Design review of a minibinder against a DNA polymerase beta thumb domain-containing protein

The target was a DNA polymerase beta thumb domain-containing protein from a marine sediment metagenome, or possibly one domain of it.

Target sequence: MELENALVIANEVVDKVKPFCKKVMIAGSIRRKRRHVNDVDIVLIPGDAWHLYEVIQKLKESQIAAGSKIERFIYKSLNIDLYYATSTNWATLLLIRTGSKENNRRLCGIAKAKDWHLFADGMGLMDENNDRIAGDTEESIYEALGLPYQEPEERN

Starting binder sequence: RDFDFHYSDDDLRDFARNFRRFARRRGVDSSRRDLRRYLRRLRGPIRVFFDDREFDRIFDFLR

Backbone model:
């Protein structure tokens, strides 16, 4: 599907869920502005989880999968992947779910070279003692790794 | 690929407060007994959001 058409569908889902969330962001290949997309990835922090559940049930055309804090379903012929976050892991989850998978592997490698870890538990950039170095924002993760910030479209 | 994390007690208290508001809009009395009964009926539906420990904490915060 072309990016413009996928973005219309993604924004429909966002508009329906946003009133019941503390935060919502489109991630994945849409956030990276890829010309062709097959999935909609959305990271969100539930606020009114109870009403959010009802809204999502009305959106589902078919269920693909549901695990703890992850939900996958079909809406208007697109795979919709919802990733439920906390305030603490928001930026780390957004970073990993924006991708690309190759860029995530690169960032993990840079952290590992410093005897640190990124993405292992989603809580942030963690040092060798499992103390949190960074993770309140995507920018803080890049800064702590000694890297210039990447805009999503630069994260091949 | 998937993160293994849990909501904090502060987050779970917020979910409980939101549940009181949600239940009230559905005509459920704000008594602790009625709120807890209603929440138990939602245990299955909301497992996508909360594991058993998190559910039990939300349930406890409705005291």

Every structure and binding outcome described here was computed rather than measured.

1. With D2->F and P45->I applied, predicted binding was reduced relative to the starting design, which remained the reference, meaning the best design so far. In the binder's N-terminal loop, D2 had no stable partner, and phenylalanine only grazed target M123. In helix 2, isoleucine lay against target Y53 as proline had. Binder F5 also lost contact with target T86, but the cost could not be assigned to either mutation alone.

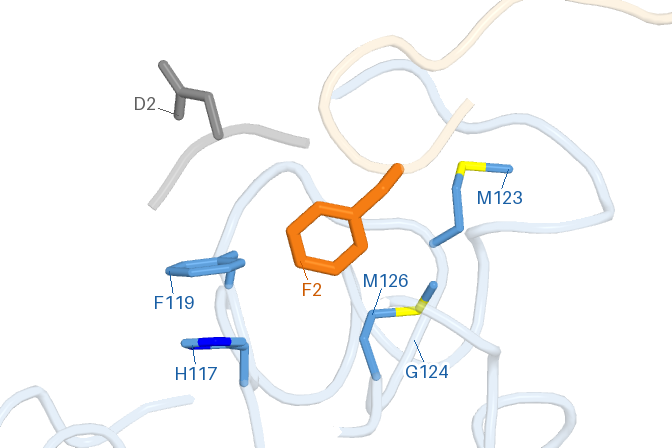
D2->F near target F119 and M123, with the old binder overlaid on the new pose, the old side chain in gray, the new one in orange and target residues in blue. Only one of the repeated predictions is pictured each time, with dashes for its possible hydrogen bonds; the text counts only contacts that most of the models share.

2. The bottom line on F49->I was improved predicted binding, and the variant became the reference. This helix 2 phenylalanine had touched target P46, A49, L52, Y53 and Y84. Isoleucine kept only Y84 and the backbone hydrogen bond to target K69. However, binder Y7 gained a hydrogen bond to the backbone of target A85, and binder V48 reached target A66. The smaller side chain may have let neighboring parts of the binder settle more favorably.

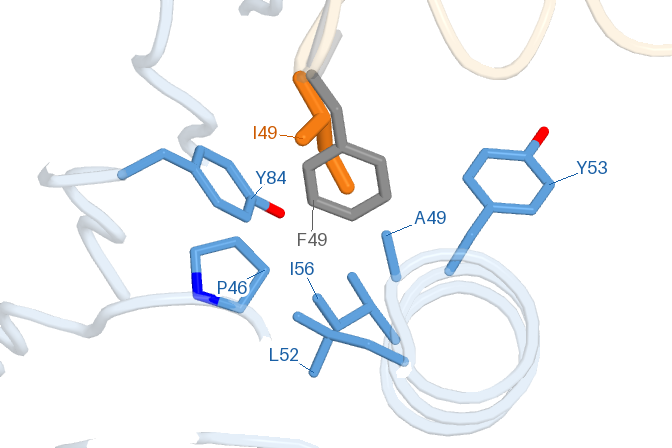
F49->I among target P46, A49, L52, Y53 and Y84.

3. Next came F5->Y, which made little difference to predicted binding and was not kept. In the N-terminal loop, F5 had rested against target K69, Y84, A85, T86 and N89. Tyrosine hydrogen-bonded to the backbone of target Y84 and reached D121 and M123, but gave up packing with Y84 and A85, while binder F3 left target L93. The gains and losses may have canceled.

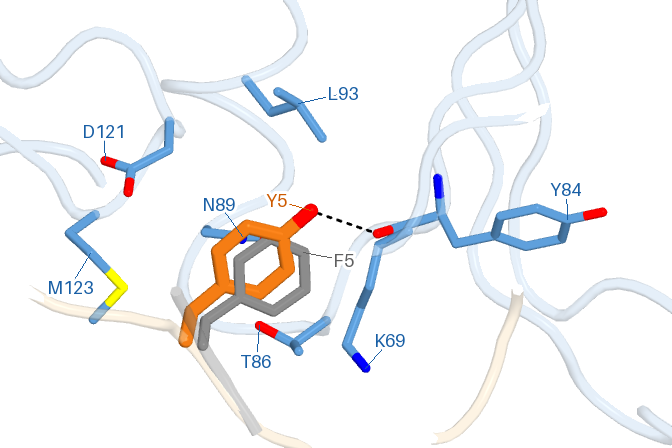
F5->Y with target K69, Y84, T86, N89, D121 and M123.

4. After F15->L, the binder was predicted to hold the target far more loosely than the reference did, and the mutation was dropped. Leucine preserved this helix 1 position's backbone hydrogen bond to target W50 but lost the ring's contacts with target P46 and A49. The hydrogen bond from binder Y7 and the salt bridge between binder D14 and target K22 also disappeared. Hydrophobic character alone was evidently not enough here.

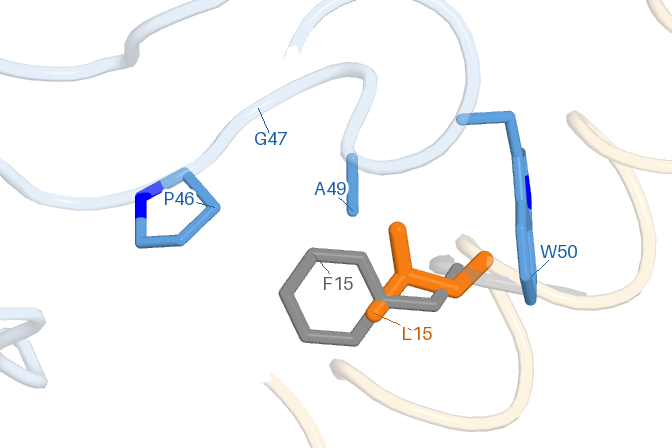
F15->L beside target P46, G47, A49 and W50.

5. With F15->Y applied, modeled binding was maintained, and the reference stood. Tyrosine retained the contacts with target P46, A49 and W50, touched G47 and added a hydrogen bond to the P46 backbone. Losses elsewhere, including binder F5 against target T86 and the salt bridge to target K22, may have offset that bond. The site appeared to have room for a polar group.

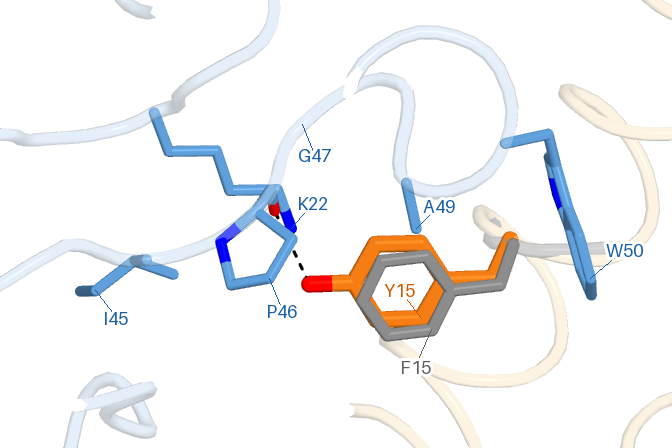
F15->Y with target K22, P46, G47, A49 and W50.

6. For V48->A, the bottom line was essentially unaffected predicted binding, so valine stayed. In helix 2, alanine still touched target A66 and E71 and kept the main-chain hydrogen bond with the backbone of target K69. Such a bond needs no particular side chain, which may explain why losing two methyl groups mattered little.

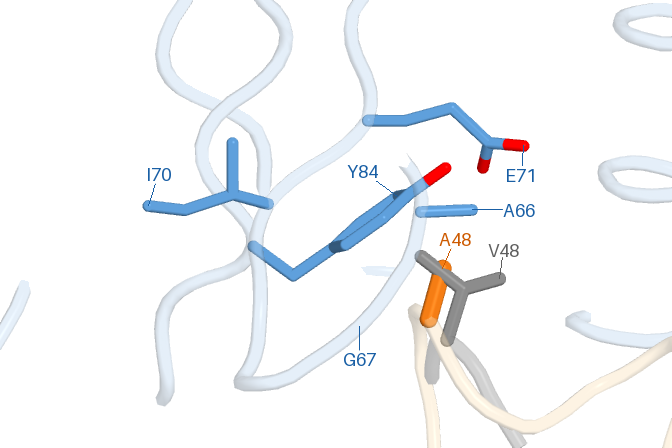
V48->A near target A66, E71 and Y84.

7. This trial combined F5->T and Y7->M, which hurt predicted binding and were not carried forward. Both removed rings from the N-terminal loop. Threonine exchanged the broad contacts of F5 for a backbone hydrogen bond to target T86 and contact with M123. Methionine only brushed target P46, K69 and T86, where Y7 had sat closely, and lost the hydrogen bond to A85. Reduced aromatic packing was a plausible cause, though the two effects were not separated.

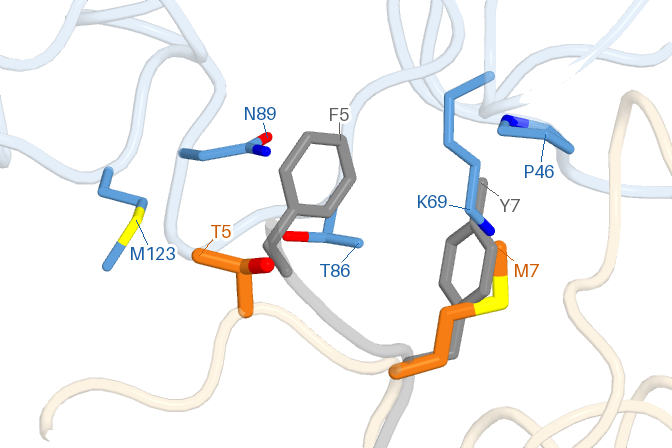
F5->T and Y7->M near target P46, K69, T86 and M123, with the old binder overlaid on the new pose.

8. After Y7->A, the modeled hold on the target was far looser than the reference's, and tyrosine was retained. Alanine made only glancing contact with target T86, losing P46, K69 and the hydrogen bond to the A85 backbone. Binder F5 also traded target K69 and T86 for D121 and M123. This suggested that Y7 both gripped the target and positioned the rest of its loop.

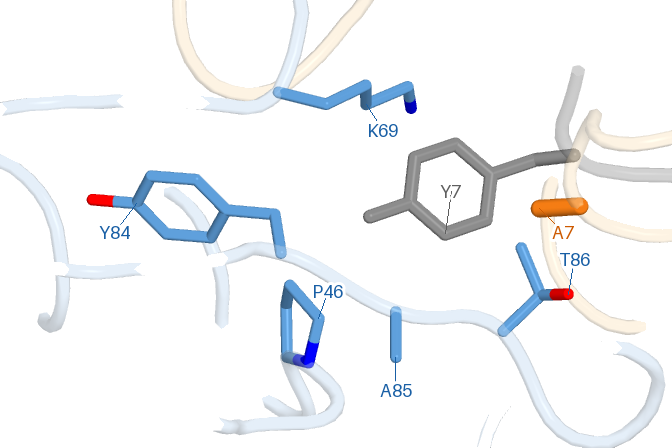
Y7->A with target P46, K69, A85 and T86.

9. With F50->Q applied, predicted binding was greatly reduced, leaving the reference unchanged. Binder F50, in the loop after helix 2, had lain against target A49 and W50. The variant could not be placed reliably on the target, so its contacts were unknown. A polar amide was probably a poor substitute for a ring on this nonpolar patch.

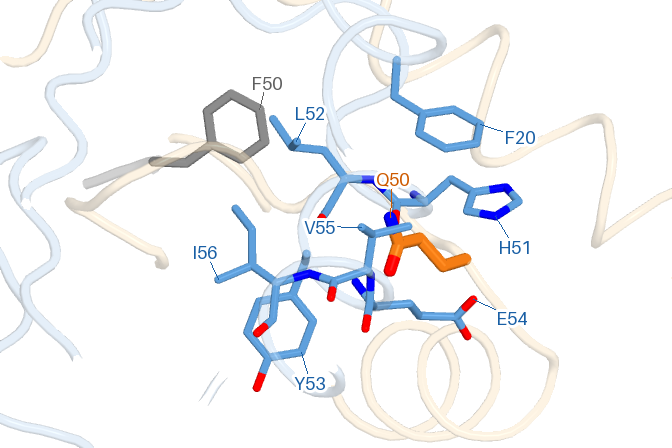
F50->Q near target H51, L52, Y53 and E54, with the variant overlaid on the earlier design's pose.

10. The verdict on F5->Y with N18->F was improved predicted binding, and both entered the reference. Y5 again hydrogen-bonded to the backbone of target Y84. In helix 1, N18 had bonded to the backbone of target G47 and touched D48, whereas phenylalanine lay against both loop residues. Because F5->Y alone had been neutral in trial 3, the gain pointed to N18->F, at least alongside Y5. Glycine leaves the backbone accessible, which may have suited a flat ring.

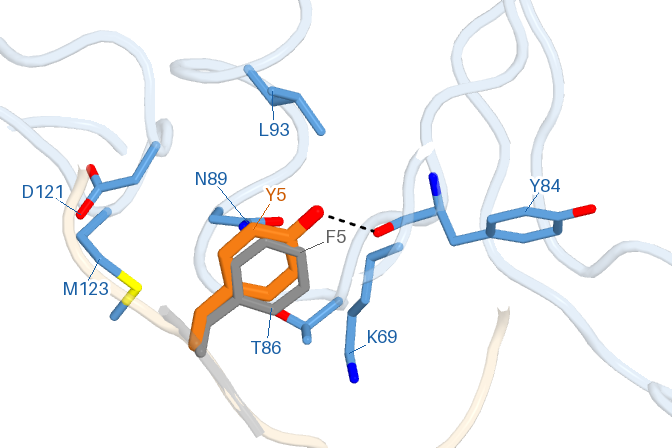
F5->Y among target K69, Y84, T86, N89 and D121.

11. Next came F19->M, which badly hurt predicted binding and was discarded. Both side chains reached target W50 from helix 1, and binder F3 even gained contacts with target L93, I96 and F119. The contacts therefore did not explain the loss. One possibility was that a rigid ring fitted the tryptophan better than a flexible thioether chain did.

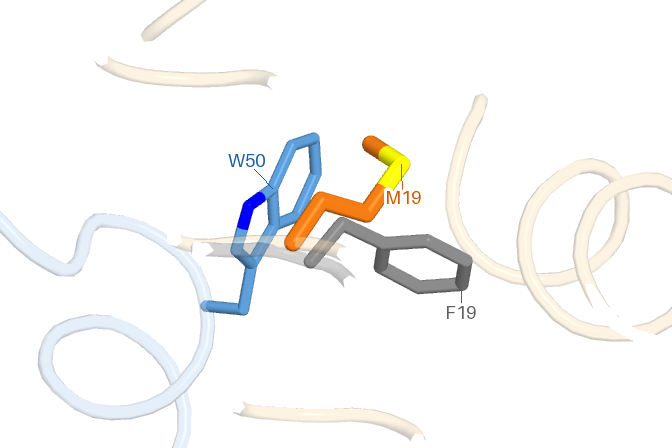
F19->M beside target W50.

12. After D2->Y and F18->V, the binder was expected to hold on far more loosely than the reference, and neither was kept. Binder D2 had no lasting contact, while F18 had covered target G47 and D48. The variant's placement was too uncertain to read new contacts. Losing the ring at position 18 would fit trial 10, but a penalty from tyrosine at position 2 could not be excluded.

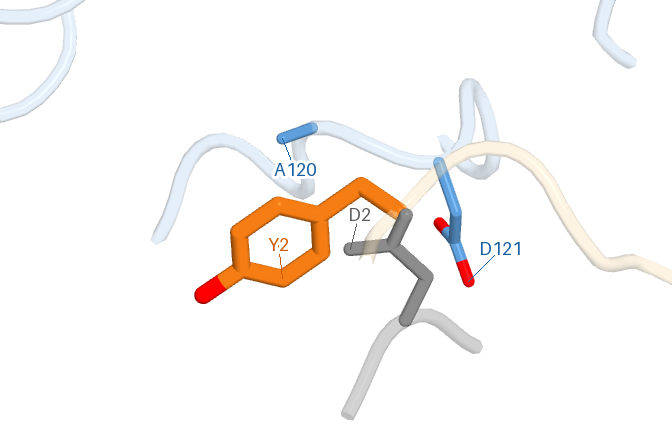
D2->Y with target A120 and D121.

13. With D2->I and R25->H applied, computed binding was maintained, and the reference stayed. Isoleucine gave the previously unengaged position 2 a faint contact with target D121. In helix 1, histidine lost the equally faint contact between R25 and target H51. Both positions seemed peripheral, although small opposing effects could have been hidden.

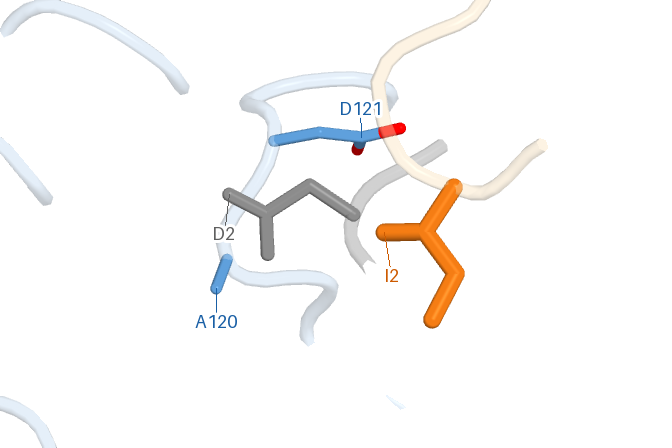
D2->I near target A120 and D121.

14. The bottom line on F22->Y was much poorer predicted binding, so phenylalanine remained. In helix 1, F22 had nestled against target W50, H51 and E54. The tyrosine variant yielded no trustworthy binding arrangement, which left no contacts to show why one added hydroxyl cost so much in this design.

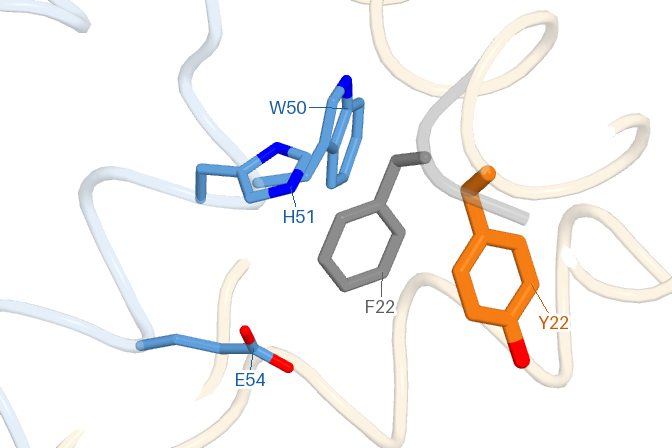
F22->Y near target W50, H51 and E54, with the variant overlaid on the earlier design's pose.

15. This trial tested F61->L, which left predicted binding about the same and was not adopted. Neither side chain at this helix 3 position made a persistent contact with the target. A swap between hydrophobic residues away from the interface presumably disturbed little.

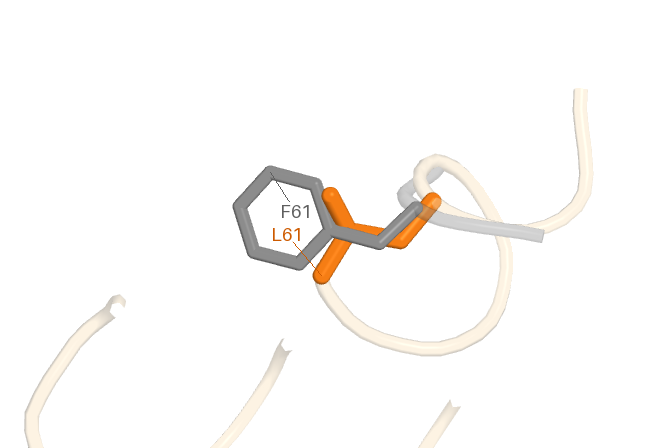
F61->L, with no target residue close enough to be drawn.

16. After F15->Q, the binder was predicted to hold on more tightly than the reference, which it replaced. Phenylalanine had lain across target P46, G47 and A49. Glutamine instead hydrogen-bonded to the backbone at G47 and A49, keeping its own backbone bond to target W50. The gain came despite loss of the salt bridge between binder D14 and target K22. An amide can both donate and accept hydrogen bonds, which probably suited this exposed backbone. Phenylalanine and tyrosine had also engaged this stretch with their side chains, whereas leucine had not.

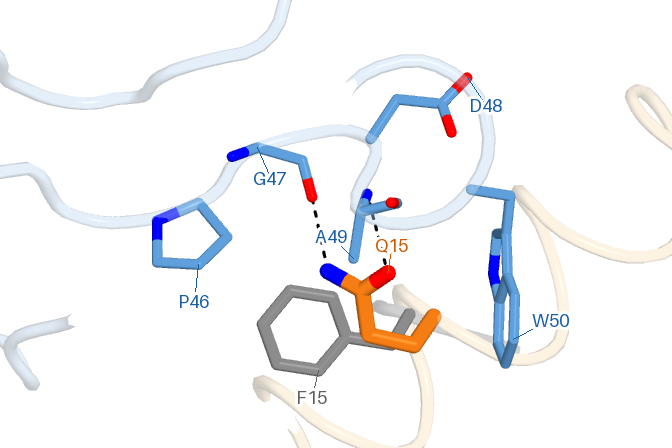
F15->Q with target P46, G47, D48, A49 and W50.

17. With F22->Y applied to the new reference, predicted binding was maintained, and the mutation was not kept. Either ring touched target W50 and H51, and the hydroxyl added no hydrogen bond to the target. The same mutation had been very costly in trial 14, in a design differing only at position 15. The hydrogen bonds from binder Q15 may have secured helix 1 enough to tolerate it, though variability in the predictions was also possible.

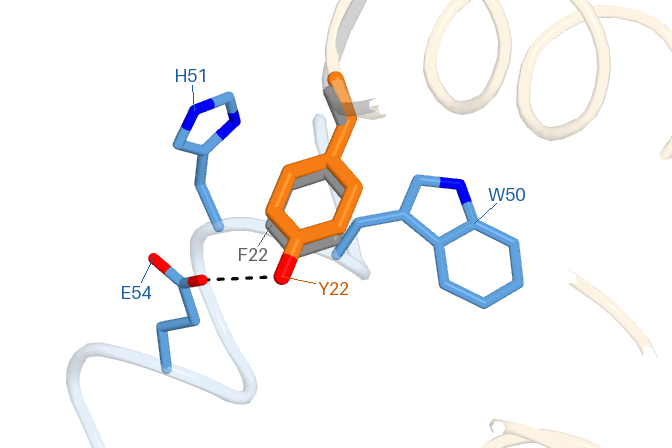
F22->Y beside target W50, H51 and E54.

18. The verdict on I46->L was poorer predicted binding, and isoleucine stayed. In helix 2, leucine kept the contacts with target W50 and Y53 and added A49, and the salt bridge from binder D14 to target K22 returned. However, binder Q15 lost its backbone bond to target W50, binder F19 came away from that tryptophan, and binder F22 left target H51. The differently branched side chain may have disturbed the fit of helix 1 around W50.

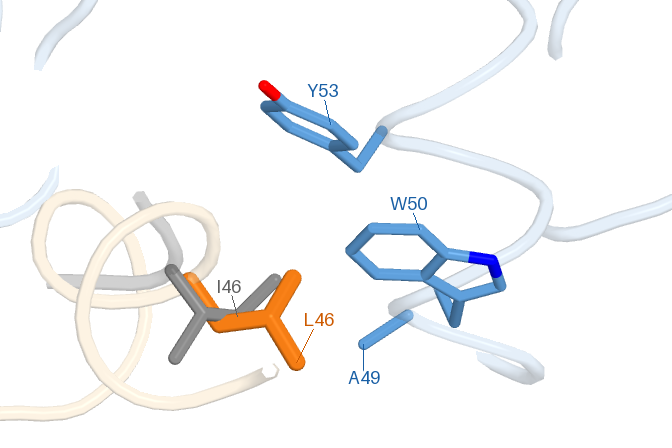
I46->L among target A49, W50 and Y53.

The best design came from trial 16 and carried F5->Y, F15->Q, N18->F and F49->I. It was predicted to bind far better than the starting design, with a confidently modeled interface.

Final binder sequence: RDFDYHYSDDDLRDQARFFRRFARRRGVDSSRRDLRRYLRRLRGPIRVIFDDREFDRIFDFLR

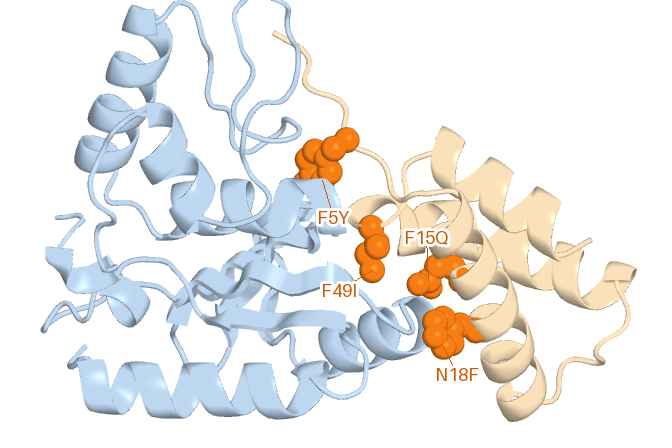
The whole final complex, with the target in pale blue, the binder in pale orange and side chains that differ from the start as orange spheres.

The predictions favored a close hydrophobic enclosure of target W50, formed by binder F19, F22, L39, L42, I46, F50 and I58. Phenylalanine was preferred at 19 and 50 and isoleucine at 46, and phenylalanine was the safer choice at 22. Along target G47 to A49, they favored a hydrogen-bonding amide at binder position 15 and, apparently, a ring at 18. In the N-terminal loop they favored Y7, bonded to the backbone of target A85, with either phenylalanine or tyrosine at 5. Binder positions 48 and 49 held target K69 through their backbones, with valine or alanine sufficient at 48 and isoleucine preferred to phenylalanine at 49. Salt bridges joined binder D11, R26 and E54 to target K22, E54 and K69, respectively, but their value was not tested.

The changes tried at binder positions 2, 25 and 61 brought no predicted gain. The predictions argued against stripping rings from the N-terminal loop, placing leucine at 15, or assuming that a similar hydrophobic residue would serve beside target W50. Extra contacts at the mutated position were a poor guide unless the surrounding interface also kept its fit.